The target was the transcriptional regulator VspR from Alteromonadales.

Target sequence: MKIDSLLKQIICMKNINRFSVTEIRTAYLALMCDEELDSQKVRQFIYDDLHKLVKQGWLIKKTASNGKESRFTKTEVFDPAIIAEEIKQSVKEPNRKLSETIKSLYSDLSMLNADLLQCMGALDSFLNLKQQHPELSDEFKEFIHSTKEQKHILKGKIAATEEILKKLKEKK

Starting minibinder sequence: NNFFAGIADVMLLNNVMKLLSEIDEEKLTEEQKEKVKETKEAAQRFINNGGDEEDYEELIAGYKELKKIKRELKKKAQ

In silico complex, binder last:
Amino acid sequence: MKIDSLLKQIICMKNINRFSVTEIRTAYLALMCDEELDSQKVRQFIYDDLHKLVKQGWLIKKTASNGKESRFTKTEVFDPAIIAEEIKQSVKEPNRKLSETIKSLYSDLSMLNADLLQCMGALDSFLNLKQQHPELSDEFKEFIHSTKEQKHILKGKIAATEEILKKLKEKK
Amino acid sequence: NNFFAGIADVMLLNNVMKLLSEIDEEKLTEEQKEKVKETKEAAQRFINNGGDEEDYEELIAGYKELKKIKRELKKKAQ
Repeated sequence: MKIDSLLKQIICMKNINRFSVTEIRTAYLALMCDEELDSQKVRQFIYDDLHKLVKQGWLIKKTASNGKESRFTKTEVFDPAIIAEEIKQSVKEPNRKLSETIKSLYSDLSMLNADLLQCMGALDSFLNLKQQHPELSDEFKEFIHSTKEQKHILKGKIAATEEILKKLKEKK
Repeated sequence: NNFFAGIADVMLLNNVMKLLSEIDEEKLTEEQKEKVKETKEAAQRFINNGGDEEDYEELIAGYKELKKIKRELKKKAQ
């Protein structure tokens, strides 16, 4: 059974139940962070995938008495471990270690971006101080140079982390 | 406590920071510079507060503004 990988991750969360297509689409679009995604096309494939799970008995679809909204509830057959296993079933690799590595890389990416933002703030401050205190210009030039080097190093680390994440997510 | 919300937070921040790092601030109008500054501040609040819902919405708005600015800069270069 082929279900979108991100959709599987969203519905497998323990606190996600009794959801509508619209609610799942909102989560999906937020996770993608891409304005260019066609929200109607996203709704359509989520609708189709959720109905595959209903057909297999993993979800129950309940439509409100007014017919305006359908909600999907997980059944006793719904097993997040089985859904996660299907994603990785074709690859003989330690799934727990790979998952922990991907989680660690996301944490690294978050930390690196926080460091980059702080570095950009420091650079802005040194540039302003240099303008305000021209008698100290040479001293601030050294701080500006060092901060620019740090910024480039952080961008390189972020780019490398992104490449590794991209490769690991394709391998799944 | 939501594992997938945590991933969404990291991906949003990464996308915003990528745009911020690609934008040449010397080529911006004063209005565009103010929007970049506001987005940096939204990113900082997002980090400080652990990606709560209000900060998430503000950062998404900032992301949209940065994409607009990048498209405008690209058109000028053509």

All structures and outcomes described here were predicted by a structural model and have not been verified by measurement.

## Mutant 1

The substitution p.Met11Glu replaced a methionine in binder helix 1 that only grazed target Leu31 and Tyr106. Computed binding went up sharply, and Glu11 was carried forward. The binder adopted a different pose, in which the glutamate lay against target Tyr106, hydrogen-bonded to it and formed a salt bridge with target Lys169. Two specific polar links probably anchored the helix better than a loose hydrophobic contact had.

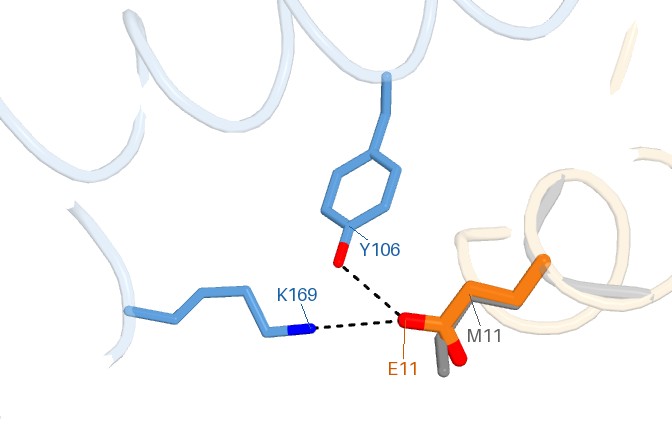
Close-up of p.Met11Glu, with the old side chain in gray, the new one in orange, and target Tyr106 and Lys169 in blue. Each close-up shows one of several predicted models, with close polar atoms joined by dashes; the text follows the consensus of the predictions, so the two can differ.

## Mutant 2

In p.Asn2Gly + p.Gly6Ser + p.Glu11Met, two residues of the binder's N-terminal loop changed and position 11 reverted. Asn2 had touched target Ser107 and hydrogen-bonded to Ser110, Gly6 had no stable partner, and Glu11 had held target Tyr106 and Lys169. The mutant was inferior by the score to the best design so far. Gly2 and Ser6 only brushed the target, while Met11 rested on target Leu31 and Tyr106 without polar links. Losing those links probably contributed, in keeping with mutant 1.

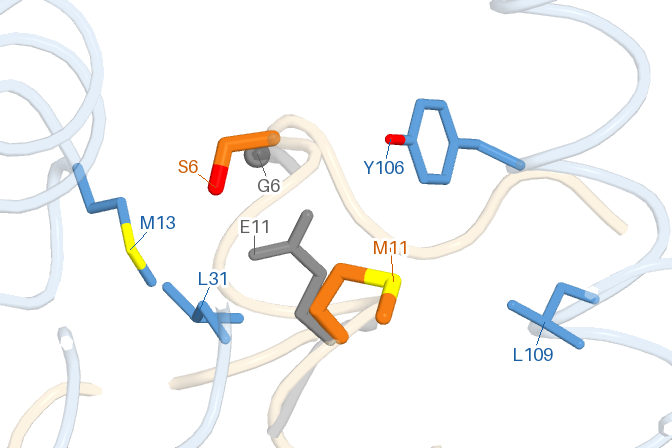
The substitutions p.Gly6Ser + p.Glu11Met, with target Met13, Leu31, Tyr106 and Leu109.

## Mutant 3

Helix 1 received p.Met17Tyr + p.Lys18Glu + p.Leu20His. Met17 had nestled among target Asn113, Leu116 and Leu117, Lys18 had paired with target Glu162, and Leu20 had touched target Met120. The set was predicted to diminish binding greatly. The binder could not be placed reliably, leaving its new contacts uncertain. An acid facing target Glu162 and polar rings on a hydrophobic patch were both plausible causes.

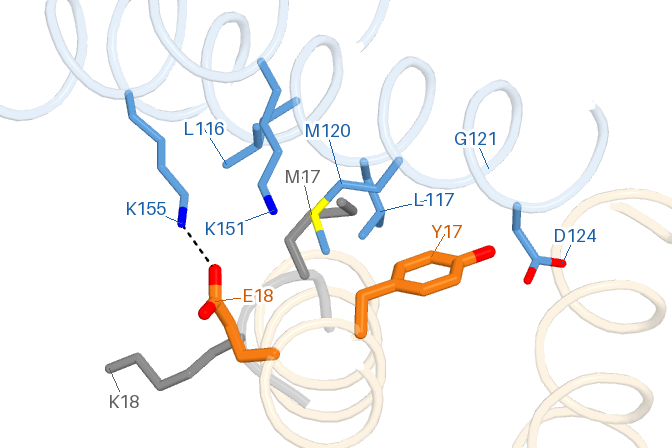
The substitutions p.Met17Tyr + p.Lys18Glu, with target residues including Leu116, Leu117, Met120 and Lys155.

## Mutant 4

The pair p.Phe4Tyr + p.Glu11Asp altered a loop residue lying on target Ser110 and shortened the acid linked to target Tyr106 and Lys169. Computed binding went down steeply. Asp11 still touched Tyr106 but made neither polar link, and Tyr4 only skimmed target Glu23. New salt bridges elsewhere in the shifted pose did not compensate. Aspartate may have been too short, although its effect was not separated from that of Tyr4.

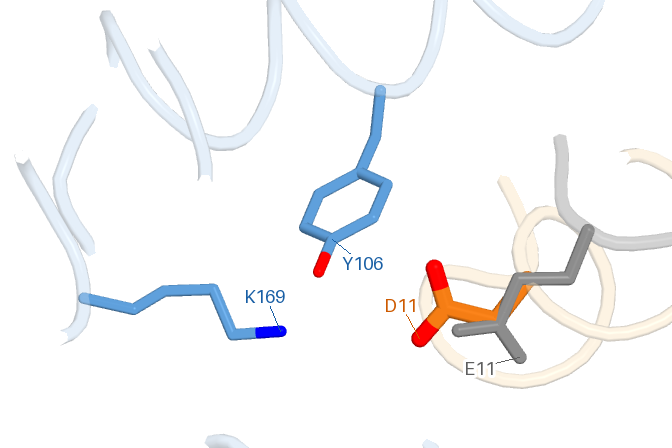
The p.Glu11Asp site, with target Tyr106 and Lys169.

## Mutant 5

The set p.Ala5Leu + p.Lys40Met + p.Glu53Asp spanned the N-terminal loop, helix 2 and helix 3. Only Lys40 had lasting contacts, touching target Leu117 and forming a salt bridge with Asp124. Computed binding stayed about level, and the set was not kept. Met40 lay on target Leu117 and Met120, Asp53 met target Tyr47, and Leu5 grazed target Ser110. Added hydrophobic contact may have offset the lost salt bridge.

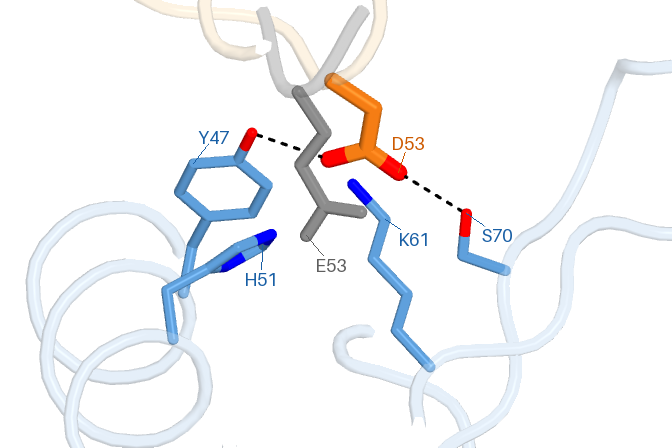
The p.Glu53Asp site, with target Tyr47, His51, Lys61 and Ser70.

## Mutant 6

On its own, p.Lys37Arg exchanged one basic residue for another at a helix 2 position with no persistent target contact. The mutant was neither superior nor inferior by the score and was set aside. Arg37 found no stable partner either, which probably explained the indifference.

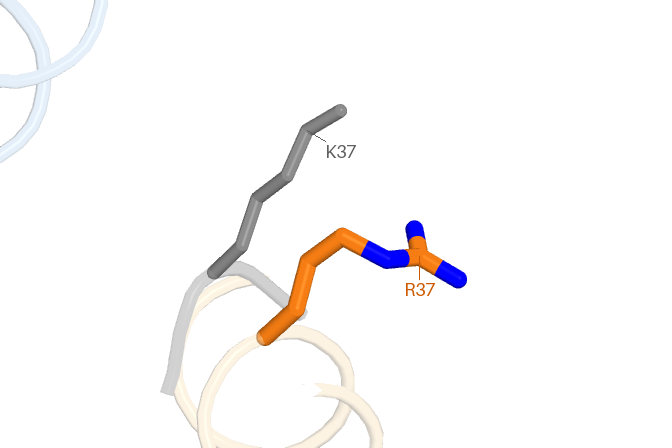
The p.Lys37Arg site, with no target residue near enough to be drawn.

## Mutant 7

The next mutant carried p.Asn2Ser + p.Ile7Arg + p.Val10Arg. Loop residue Asn2 had engaged target Ser107 and Ser110. In helix 1, Ile7 and Val10 had both leaned on target Tyr106, with Val10 also reaching target Leu109 and Ser110. By the score, the result was far inferior. No dependable pose emerged, but two long, charged side chains probably fitted poorly on this largely hydrophobic surface.

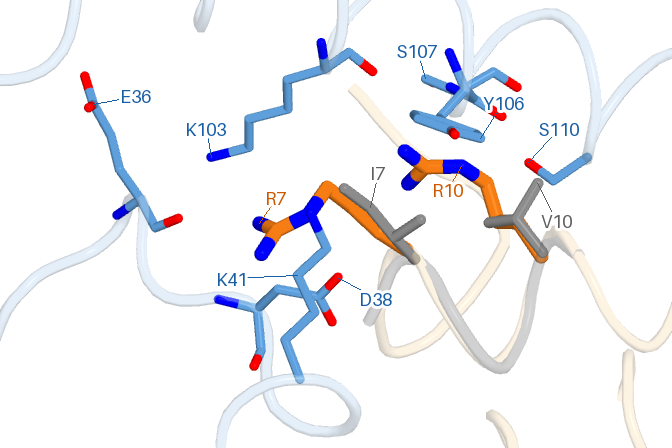
The substitutions p.Ile7Arg + p.Val10Arg, with target residues including Lys103, Tyr106, Ser107 and Ser110.

## Mutant 8

With p.Val10Thr, a hydroxyl replaced one methyl group of the valine seated against target Tyr106, Leu109 and Ser110. This was predicted to diminish binding substantially. Thr10 kept the same neighbours, but the pose shifted and the binder's first two residues lost their hold on target Ser107 and Ser110. Because threonine resembles valine in shape, the cost of burying a polar group was a likely reason.

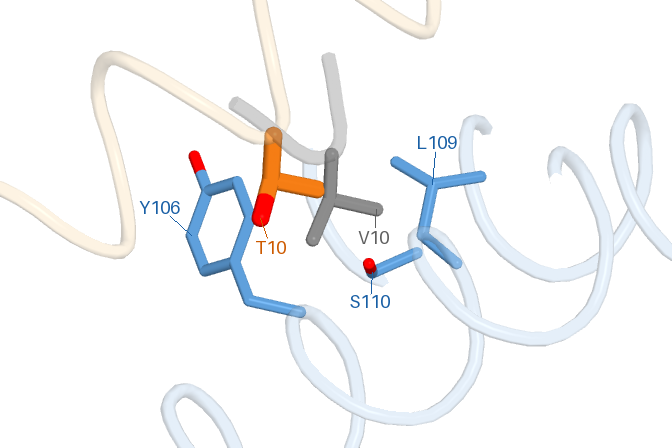
The p.Val10Thr site, with target Tyr106, Leu109 and Ser110.

## Mutant 9

The middle of helix 1 changed in p.Leu13Asn + p.Asn14His + p.Leu20Val. Leu13 had touched target Asn113 and Leu20 target Met120, while Asn14 had rested on target Leu109 and hydrogen-bonded to Asn113 and Glu162. Computed binding dropped a long way. In a different pose, Asn13 hydrogen-bonded to target Gln9 and His14 to the backbone of target Leu31, and Val20 had no regular partner. Removing several central contacts together apparently dislodged the helix from its site.

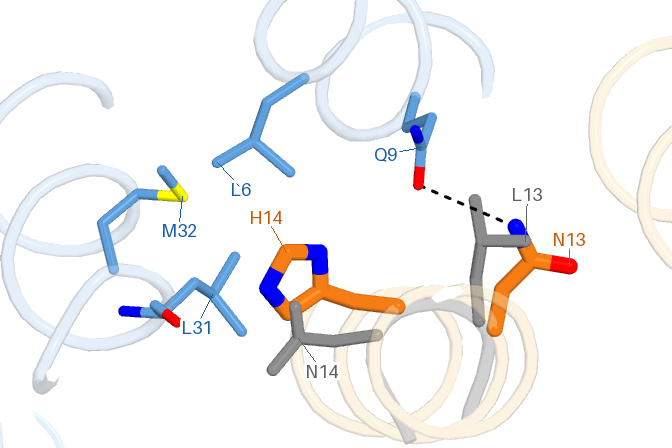
The substitutions p.Leu13Asn + p.Asn14His, with target Leu6, Gln9, Leu31 and Met32.

## Mutant 10

Late in helix 1, p.Ser21Asn enlarged a small residue that sat against target Lys155. The mutant was far inferior by the score. Asn21 still touched Lys155, and binder Asn1 lost a backbone hydrogen bond to target Ser107. That bond had also disappeared without penalty in mutants 5 and 6, so the contacts did not explain the result.

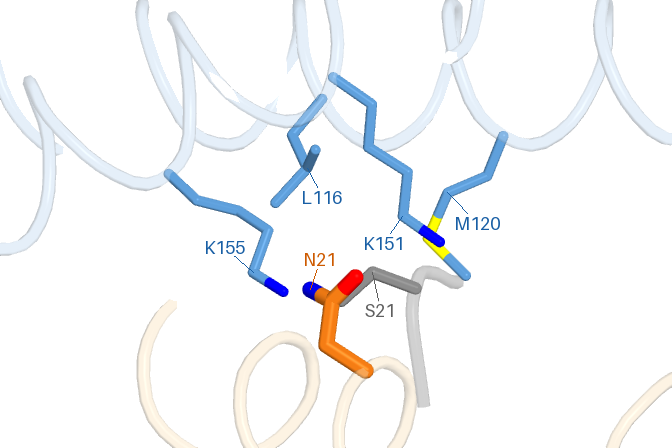
The p.Ser21Asn site, with target Leu116, Met120, Lys151 and Lys155.

## Mutant 11

The pair p.Glu22Asp + p.Lys70Leu altered residues in helices 1 and 3, neither of which had consistently touched the target. It was predicted to boost binding, and both substitutions joined the best design so far. Asp22 formed a salt bridge with target Lys155, Leu70 stayed without a partner, and binder Glu11 lost its packing against target Tyr106. The new salt bridge was a plausible explanation, though neither substitution was tested alone.

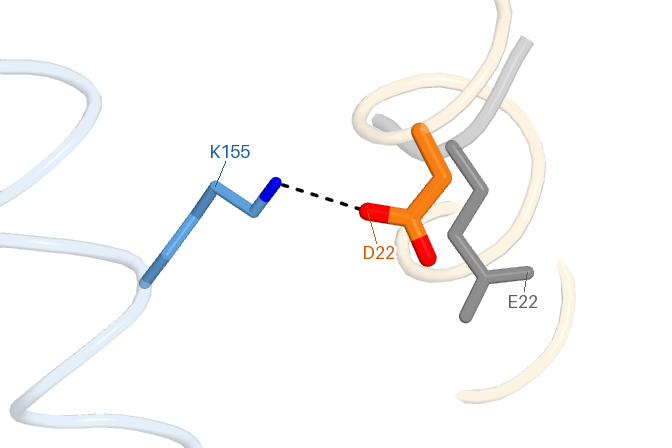
The p.Glu22Asp site, with target Lys155.

## Mutant 12

In p.Ile7Pro + p.Lys40Met, the outgoing isoleucine had touched target Tyr106 from the start of helix 1, and the lysine had engaged target Leu117 and Asp124. Predicted binding was essentially unchanged, so neither substitution was retained. Pro7 kept the Tyr106 contact, and Met40 again traded a salt bridge for contact with target Met120. Proline is often tolerated in the first turn of a helix, which may have applied here.

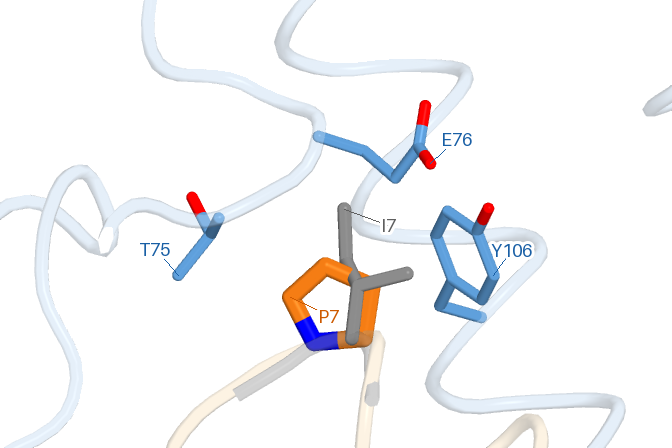
The p.Ile7Pro site, with target Thr75, Glu76 and Tyr106.

## Mutant 13

The single substitution p.Leu13Val shortened a helix 1 side chain resting on target Asn113. Computed binding went down markedly. Val13 still reached Asn113, but the N-terminal loop changed partners and binder Asp22 lost its salt bridge to target Lys155. Valine branches close to the backbone and favors helices less than leucine does, so it may have altered how the helix was seated.

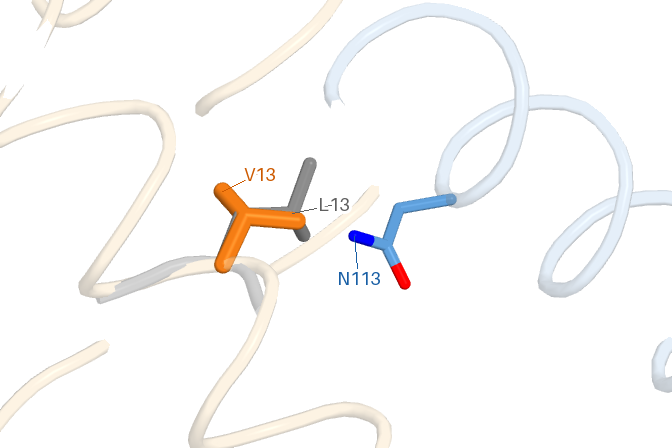
The p.Leu13Val site, with target Asn113.

## Mutant 14

The combination p.Phe4Asn + p.Val10Leu removed a loop ring from target Ser110 and enlarged the residue facing target Tyr106, Leu109 and Ser110. A large loss of binding was predicted. Asn4 made no lasting contact, and Leu10 reached only Tyr106. Together with mutant 8, this suggested that position 10 needed to be both compact and nonpolar, although losing Phe4 could also have mattered.

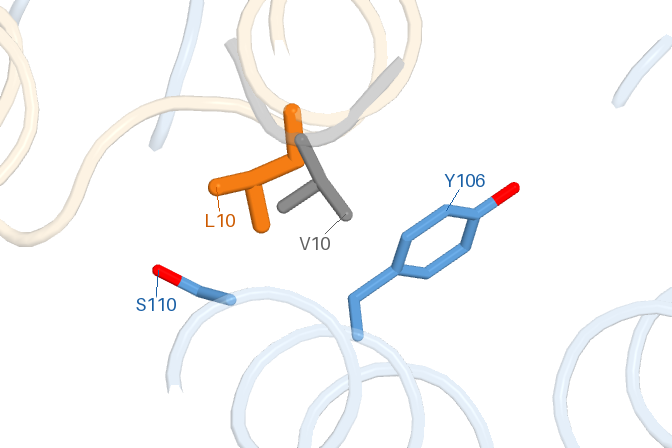
The p.Val10Leu site, with target Tyr106 and Ser110.

## Mutant 15

The set p.Glu25Leu + p.Lys37Arg + p.Lys40Met covered helix 2 and the loop before it. Glu25 had sat near the like charge of target Asp124, Lys37 had been unpartnered, and Lys40 had engaged target Leu117 and Asp124. The mutant was superior by the score, and all three substitutions were carried forward.

Leu25 settled against target Met120, Leu123, Asp124 and Leu127. Arg37 formed a salt bridge with target Asp124 and a hydrogen bond to Asn128, while Met40 covered target Leu117 and Met120. Binder Glu26 also gained a salt bridge to target Lys148. Arg37 and Met40 had appeared in earlier mutants without benefit, so replacing the repulsive acid may have let this region close onto the target. Leu25 was not tested alone, however.

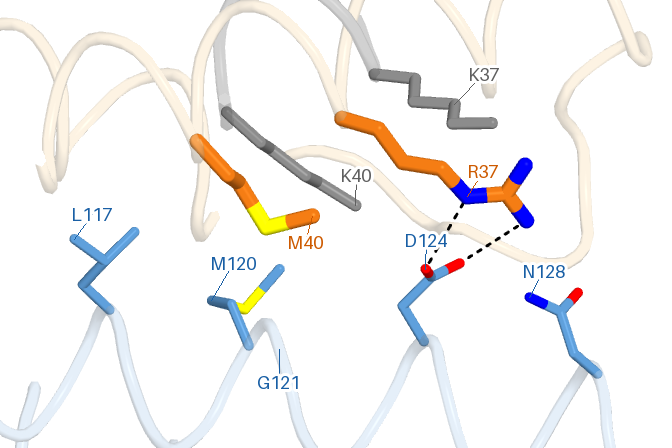
The substitutions p.Lys37Arg + p.Lys40Met, with target Leu117, Met120, Gly121, Asp124 and Asn128.

## Mutant 16

In helix 1, p.Asn14Arg replaced the amide that touched target Leu109 and hydrogen-bonded to Asn113 and Glu162. Computed binding fell far below that of the best design so far. Arg14 lay along target Tyr106 and Leu109, made neither hydrogen bond and brought its positive charge close to target Lys169. The missing bonds and the repulsion probably both contributed.

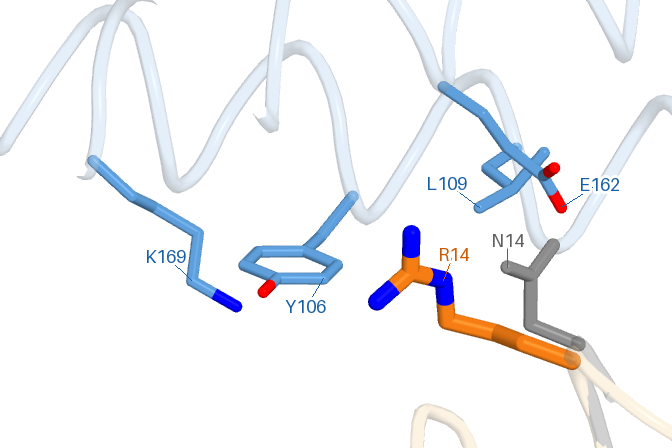
The p.Asn14Arg site, with target Tyr106, Leu109, Glu162 and Lys169.

## Mutant 17

The pair p.Ile7Pro + p.Met17Phe changed one helix 1 residue touching target Tyr106 and another touching target Asn113, Leu116 and Leu117. It was predicted to diminish binding severely. Phe17 no longer reached Leu116, and Pro7 left Tyr106 for a faint contact with target Glu35. Since Pro7 had been tolerated in mutant 12, the rigid ring at position 17 was the likelier cause, though the two may have acted together.

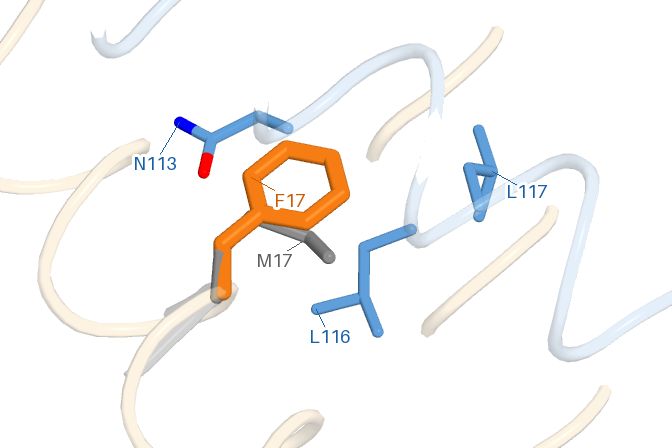
The p.Met17Phe site, with target Asn113, Leu116 and Leu117.

## Mutant 18

Two loop residues and one in helix 2 changed in p.Asn2His + p.Glu26Asp + p.Ala43Glu. Asn2 had hydrogen-bonded to target Ser107 and Ser110, Glu26 had engaged target Leu127 and Lys148, and Ala43 had touched target Leu117. The mutant was inferior by the score. Asp26 and Glu43 kept their predecessors' partners, whereas His2 held none. The lost hydrogen bonds or the new charge beside Leu117 could have been responsible.

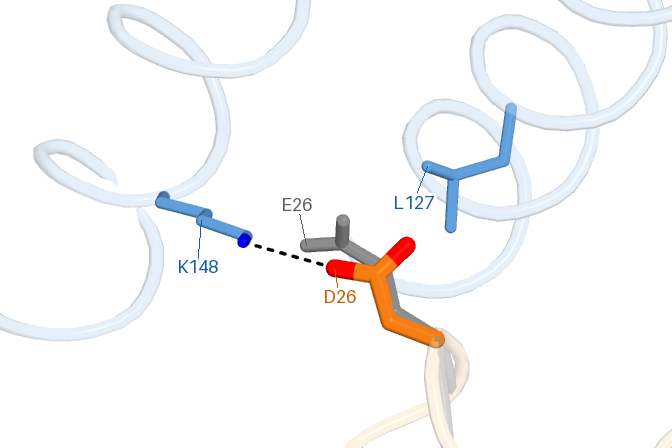
The p.Glu26Asp site, with target Leu127 and Lys148.

## The resulting design

The best design overall was mutant 15, which carried p.Met11Glu + p.Glu22Asp + p.Glu25Leu + p.Lys37Arg + p.Lys40Met + p.Lys70Leu. It was far superior to the starting design by the score, and its interface was predicted with confidence.

Final sequence: NNFFAGIADVELLNNVMKLLSDIDLEKLTEEQKEKVRETMEAAQRFINNGGDEEDYEELIAGYKELKKILRELKKKAQ

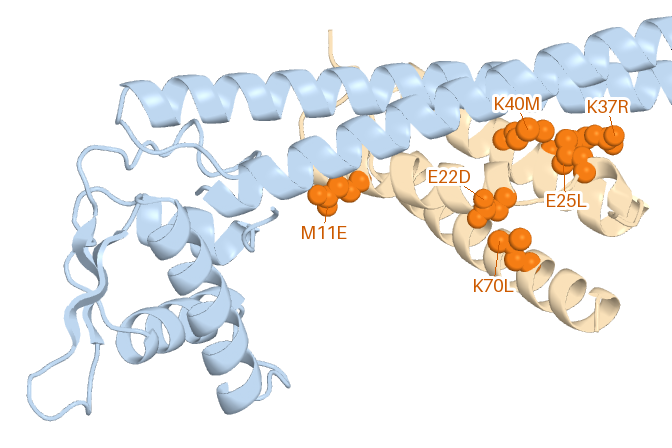
The whole final complex, with the target in pale blue, the binder in pale orange and the side chains that differ from the start as orange spheres.

## What the predictions favored

Binder helix 1 carried much of the interface. The predictions favored compact, nonpolar Val10 against target Tyr106 and Leu109, Leu13 beside target Asn113, flexible Met17 on target Leu116 and Leu117, and Leu20 on target Met120. Among the polar positions, they favored Asn14 bridging target Asn113 and Glu162, a small serine at 21, and complementary charges: Glu11 for target Lys169, Lys18 for target Glu162 and Asp22 for target Lys155.

Beyond that helix, the preferred combination placed hydrophobic Leu25 and Met40 around target Met120, Arg37 against target Asp124, and an acid at 26 near target Lys148. The evidence for these positions, as for 17, 18, 20 and 22, rested on combined substitutions.

The predictions argued against like charges near target Asp124, Glu162 or Lys169, polar or larger residues at binder position 10, and aromatic rings at 17. Even conservative substitutions in helix 1 called for caution, since threonine at 10, valine at 13 and asparagine at 21 each kept their immediate neighbours yet sharply lowered computed binding.